Scientist: The target is 8-oxo-dGTP diphosphatase from Actinomycetes.

Target sequence: MVGAAIVLDGRVLACARTHPPGAAGKWEFPGGKVESGETETDALIRECREELGVAITVGDRVGPDQPLGHGRSVLRVYLAGLLGPAQPTALEHSALRWLAADELDQVTWLPADRPIVAELRPLLHAGSRRHDG

Starting binder: MSEEEEIRRELREYMEAFEELLRERIRRGVSPEEIARELHEFEARFVRRVRNRLLRFLFQQYFWEVLRRLLAQ

Here is the predicted structure of the unmutated complex.
Amino acid sequence: MVGAAIVLDGRVLACARTHPPGAAGKWEFPGGKVESGETETDALIRECREELGVAITVGDRVGPDQPLGHGRSVLRVYLAGLLGPAQPTALEHSALRWLAADELDQVTWLPADRPIVAELRPLLHAGSRRHDG
Amino acid sequence: MSEEEEIRRELREYMEAFEELLRERIRRGVSPEEIARELHEFEARFVRRVRNRLLRFLFQQYFWEVLRRLLAQ
């Protein structure tokens, strides 16, 4: 499982889940499973096009590997940037939000994403134009 | 001067020269797709050399902003 922490102008894109009922209304980074014959980067590019209708470039890992499904799989999240002018569209999510560092706690993140959000917060804070020196 | 302020100043100075080079290549008719590929390769190599996580993140943000602007043209 891979997720994209898409960053633009000191904000990260958060996506609200629609299902299952236990996850609905909670927030995540866009992404999904890595398919056979696909790299993690290829999977992120494909998933962001499918879920958001955007092209991305993939950067560094952010946060720790997060165990999922009783350790059967792992969530890995990567920093990502938008390519071109297209804005994300909620094609599979119920809502999208661009969150600044001080806005990250305004949504309820899925448990697996919370350690990633914690590591991302200081990076977003430093990248904000509100930090003039 | 704080460490963050110094990193931001160094980033700004470096990126101004880099952006001017990119504008020159655009003027010479190099395709946006080729420029984007070159920038991506350069960013990947540059990031590998930067050990400071904050500085690396700031460089990545700037490179991606330049790529986005170039591809929007």

Colleague: Every structure and outcome here is computed, so "better" and "worse" refer to predictions rather than measured affinities.

Scientist: The first variant changes the binder's third helix: Q to H at position 60, W to F at position 64 and A to S at position 72. Q60 grazes the target's G59, D60 and L79, W64 lies against its T57, G59 and L79 to G81, and A72 meets its P85. What happens?

Colleague: It ranks better and becomes the best design so far. H60 settles against the residues Q60 grazed and hydrogen-bonds to the backbone of the target's D60. F64 trades G59 for V7, while S72 only skims G84 and P85. The rings may fit these strands more closely, but no single substitution can take the credit.

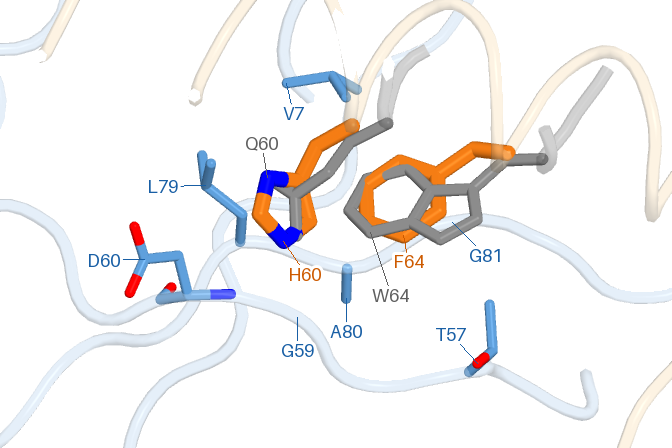
W to F at position 64 and Q to H at position 60, with old side chains gray, new ones orange and target residues, including V7, D60 and L79, blue. In every panel, a dashed line is a polar contact in that particular model; the text counts only contacts that most of the models share.

Scientist: The binder's R56 forms a salt bridge with the target's D60. What about R to H at position 56?

Colleague: Predicted affinity falls sharply, and no reliable binding arrangement emerges. Histidine is shorter and mostly uncharged, so it probably cannot sustain the bridge.

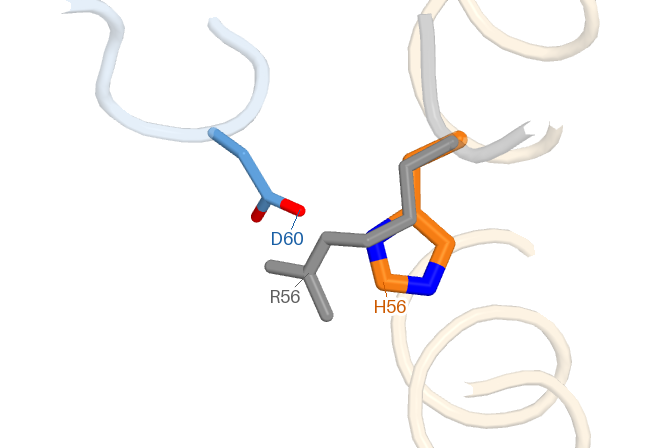
R to H at position 56, with the target's D60.

Scientist: And L to G at position 39, in the second helix, where leucine has no consistent target contact?

Colleague: The ranking is essentially unchanged, so L39 stays. Glycine makes no contact either, though the binder's neighboring H40 gains a hydrogen bond to the backbone of the target's V58.

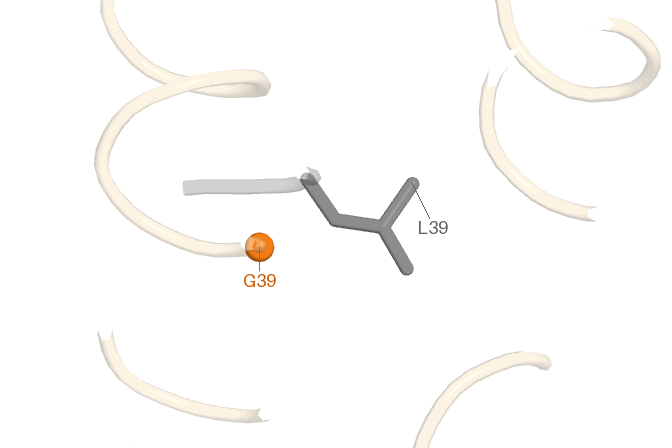
L to G at position 39, with no target residue close enough to draw.

Scientist: The binder's F64 covers the target's V7, T57, L79, A80 and G81. How does F to I at position 64 fare?

Colleague: It is a much poorer predicted binder, with no dependable placement. Both tryptophan and phenylalanine occupy this patch, so it seems to need a broad, flat ring, which branched isoleucine lacks.

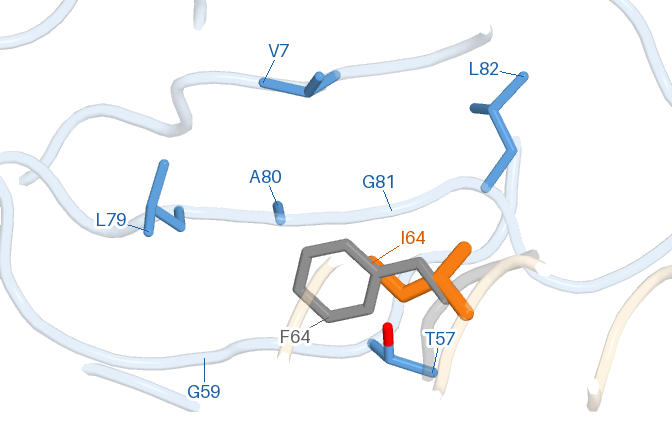
F to I at position 64, with target residues including V7, T57 and L79.

Scientist: Take F to A at position 57, H to R at position 60 and Y to M at position 62. F57 rests on the target's L79, L123 and L124, H60 on its G59, D60 and L79, and Y62 has no regular partner.

Colleague: The predicted effect is strongly negative, and the binder's position becomes uncertain. Removing a ring from among the leucines is a plausible cause, although the other substitutions could contribute.

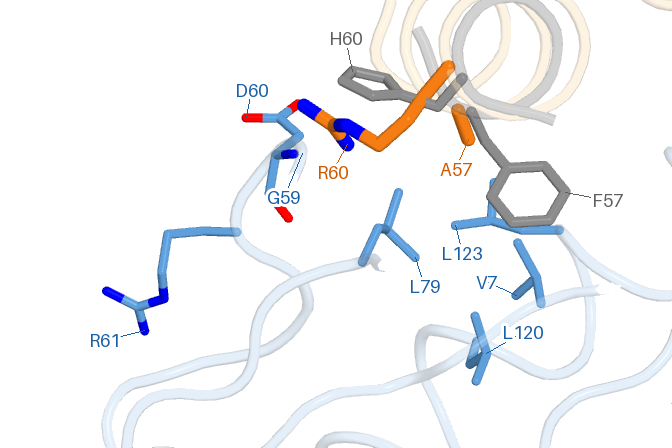
F to A at position 57 and H to R at position 60, overlaid on the earlier pose, with target residues including D60, L79 and L123.

Scientist: What about F to V at position 57 alone, facing those same leucines?

Colleague: That ranks far worse, again without a trustworthy complex. Valine is hydrophobic but probably too short to span the target's strand at L79 and its helix at L123. Shrinking this side chain could also suffice to explain the previous result.

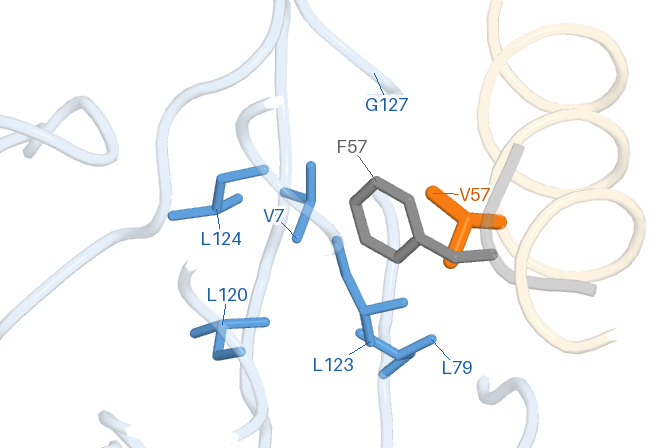
F to V at position 57, with target residues including L79, L123 and L124.

Scientist: The binder's H60 touches the target's G59, D60 and L79 and bonds to the D60 backbone. What does H to D at position 60 do?

Colleague: The predicted effect is neutral, and histidine is retained. Aspartate keeps the backbone bond and the contacts with G59 and L79, despite sitting near the like charge of the target's D60. A ring appears unnecessary here.

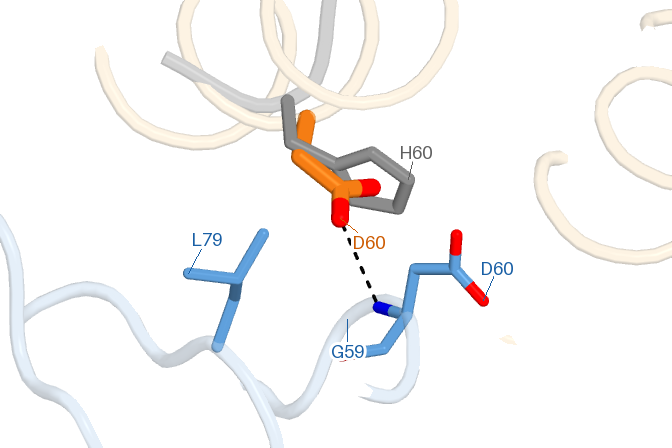
H to D at position 60, with the target's G59, D60 and L79.

Scientist: Consider E to R at position 43, in the second helix. The glutamate makes no lasting target contact.

Colleague: Predicted affinity rises greatly, making this the best design so far. The binder's R43 and F64 both gain contact with the target's G59, although H60 loses its backbone bond and L79 contact, and L67 leaves the target's L83. Arginine's long side chain may cover the exposed glycine well. Its charge may also suit the target's nearby D60, though no salt bridge is modelled.

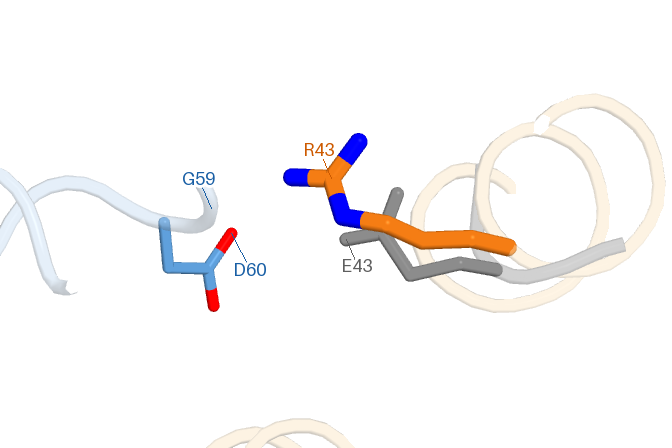
E to R at position 43, with the target's G59 and D60.

Scientist: What of V to L at position 47, R to K at position 53 and L to A at position 55? V47 brushes the target's D60, R53 forms a salt bridge with its E119, and L55 has no stable target contact.

Colleague: This is a far poorer predicted binder. K53 keeps the bridge, and the other two positions touch the target much as before. Elsewhere, the binder's R43 trades G59 contact for a bond to the V58 backbone, E4 loses a salt bridge with R129, and L54 leaves L123. The helices may have shifted.

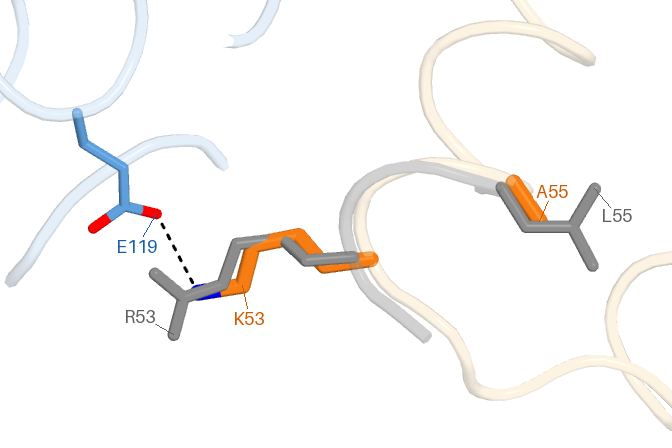
R to K at position 53 and L to A at position 55, with the target's E119.

Scientist: In the first helix, take R to D at position 8, L to K at position 22 and R to Q at position 28. Only R8 engages the target, hydrogen-bonding to the A126 backbone near the like-charged R129.

Colleague: It ranks worse. D8 forms a salt bridge with the target's R130 in place of the backbone bond, while K22 and Q28 stay uninvolved. That trade may be unfavorable, or the other substitutions may disturb the fold.

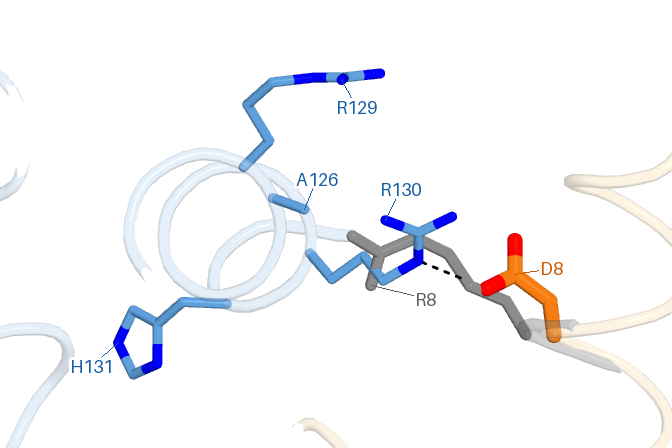
R to D at position 8, with target residues including A126, R129 and R130.

Scientist: How about R to N at position 8, L to R at position 54 and F to K at position 57? R8 bonds to the target's A126, L54 leans on its L123 and A126, and F57 sits among its leucines.

Colleague: Predicted affinity falls steeply, with no convincing docking. Putting charges against a hydrophobic patch is probably costly, consistent with position 57's earlier sensitivity, but the individual effects cannot be separated.

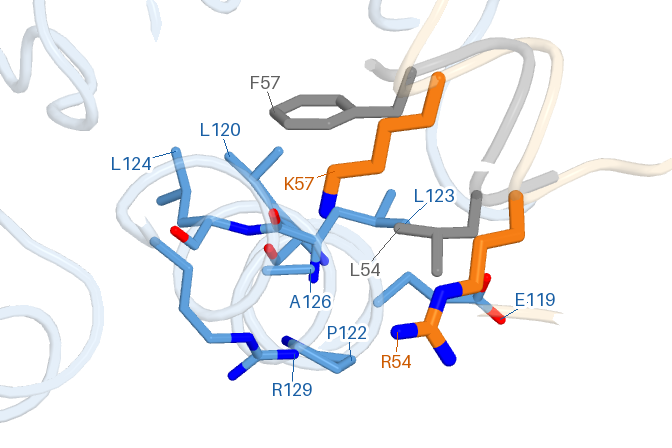
F to K at position 57 and L to R at position 54, overlaid on the earlier pose, with target residues including L123, L124 and A126.

Scientist: The binder's L67 sits against the target's T57. And with L to A at position 67?

Colleague: The predicted effect is negative. Alanine only grazes the target's T57 and L83, suggesting that leucine's bulk matters. The binder's H60 regains its backbone bond and L79 contact, but that does not compensate.

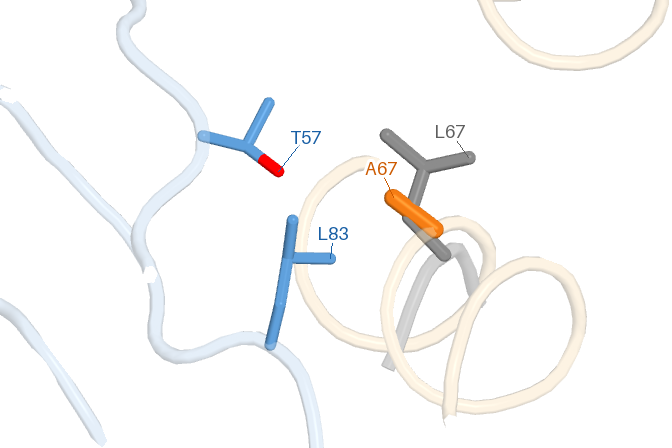
L to A at position 67, with the target's T57 and L83.

Scientist: One turn along, L71 just reaches the target's L83. What follows from L to M at position 71?

Colleague: It ranks about the same, so leucine remains. Methionine makes fuller contact with L83, but this loop contact seems to add little.

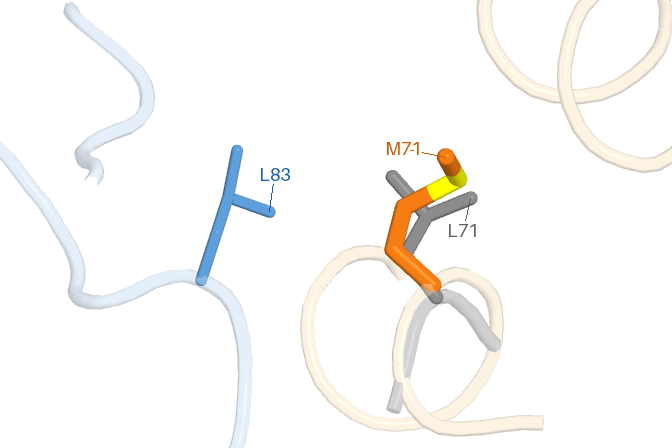
L to M at position 71, with the target's L83.

Scientist: What about R to K at position 53 by itself, where arginine pairs with the target's E119?

Colleague: Predicted affinity holds steady, and R53 is kept. Lysine preserves the salt bridge, so either positive side chain seems adequate. The earlier loss involving K53 therefore probably comes from positions 47 or 55, or from the combination.

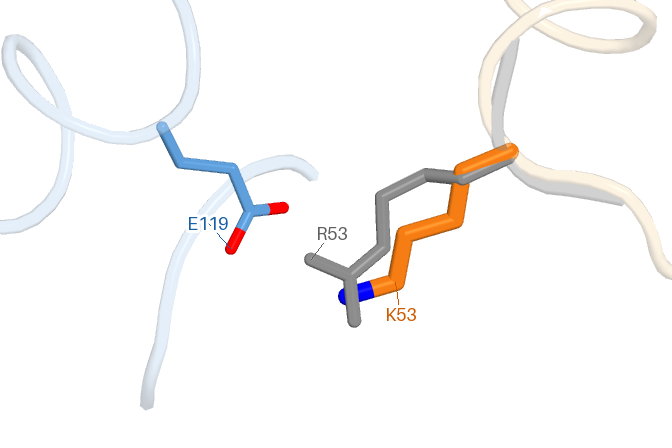
R to K at position 53, with the target's E119.

Scientist: The binder's E4 has a salt bridge to the target's R129. How does E to Y at position 4 compare?

Colleague: It is a poorer predicted binder. Tyrosine lies against the target's A126, and the binder's R8 is no longer close to R129, but neither change appears to make up for the lost charge pair.

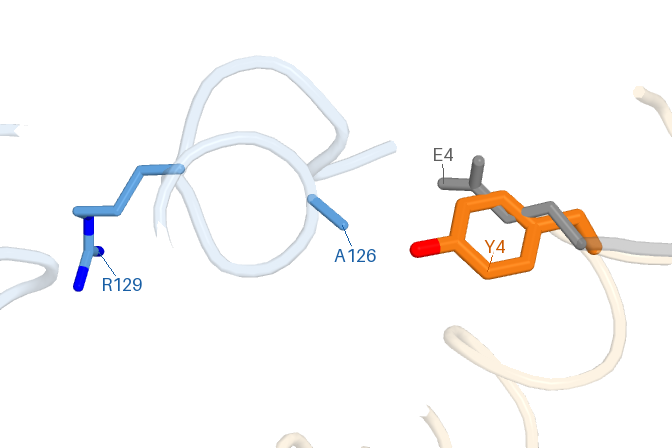
E to Y at position 4, with the target's A126 and R129.

Scientist: Take R to K at position 8, L to I at position 11 and R to K at position 68. R8 bonds to the target's A126 backbone, L11 has no persistent target contact, and R68 lies along its L82 and L83.

Colleague: The variant ranks far worse and has no well-defined binding mode. Lysine keeps the charge but lacks arginine's flat, hydrogen-bonding tip, and isoleucine could alter the binder's own packing. Which matters most is unresolved.

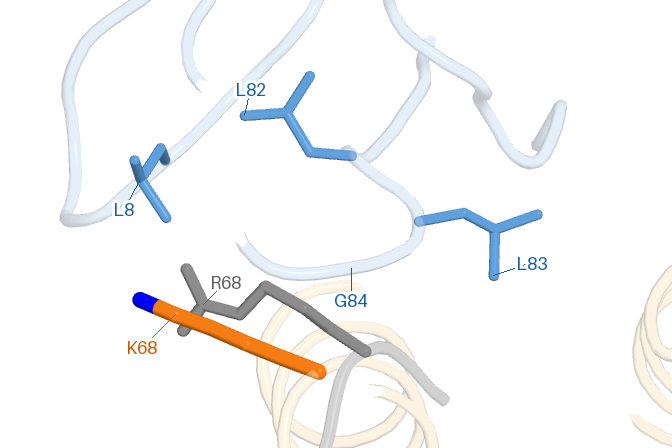
R to K at position 68, with target residues including L8, L82 and L83.

Scientist: The binder's H40 lightly touches the target's T57. What happens with H to A at position 40?

Colleague: The ranking hardly moves, and the substitution is not carried forward. Alanine loses that touch, while the binder's R8 gains contact with R129 and R68 with L8. Histidine seems dispensable.

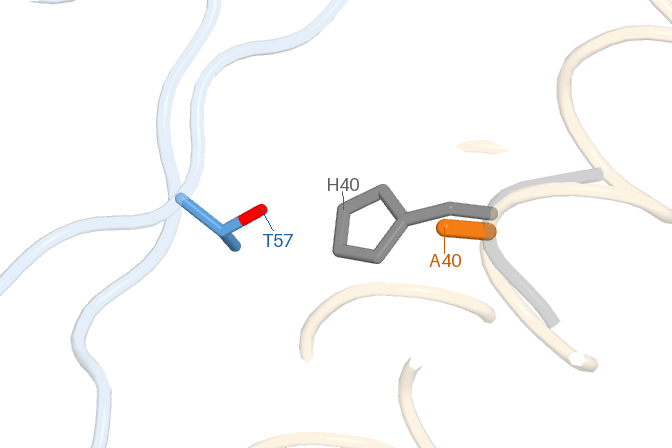
H to A at position 40, with the target's T57.

Scientist: And A to V at position 36, another second-helix residue without consistent target contact?

Colleague: The predicted effect is strongly negative. Valine does not engage the target either, yet the binder's E4 loses its bridge to R129 and L54 leaves A126, while H60 and L67 regain L79 and L83. Local contacts do not explain this, though a branched side chain might disturb the helix or its packing.

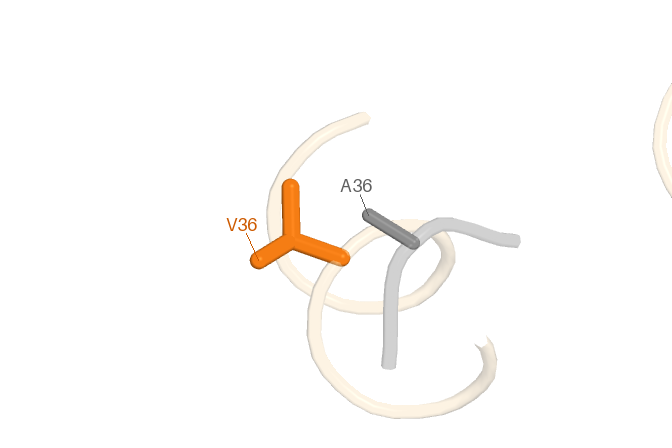
A to V at position 36, with no target residue close enough to draw.

Scientist: Which design comes out best overall?

Colleague: The one with E to R at position 43, Q to H at position 60, W to F at position 64 and A to S at position 72. It ranks far better than the start, with a confidently predicted interface.

Final binder: MSEEEEIRRELREYMEAFEELLRERIRRGVSPEEIARELHEFRARFVRRVRNRLLRFLFHQYFFEVLRRLLSQ

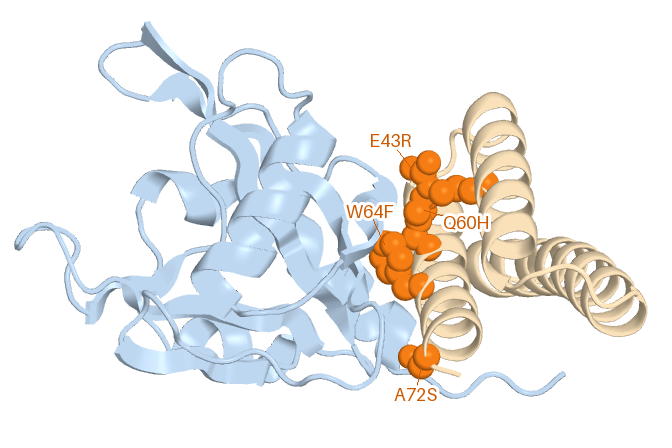
The final complex, with the target pale blue, the binder pale orange and side chains that differ from the start as orange spheres.

Scientist: So what does this target want from a binder?

Colleague: The predictions favor a hydrophobic core on the binder's third helix: an aromatic at 57 against the target's L79, L123 and L124, another at 64 over its V7 and L79 to G81, and leucine's bulk at 67 against its T57. L54 and R68 flank this core, though neither is changed alone.

Around it, they favor arginine at binder position 43 over the target's G59, arginine at 56 for its D60, arginine or lysine at 53 for its E119, and glutamate at 4 for its R129. Positions 39, 40, 60 and 71 tolerate the single substitutions tried.

They argue against smaller aliphatic replacements for the phenylalanines, breaking the salt bridges at 4 or 56, and valine at 36, where even a residue without target contact can lower predicted affinity.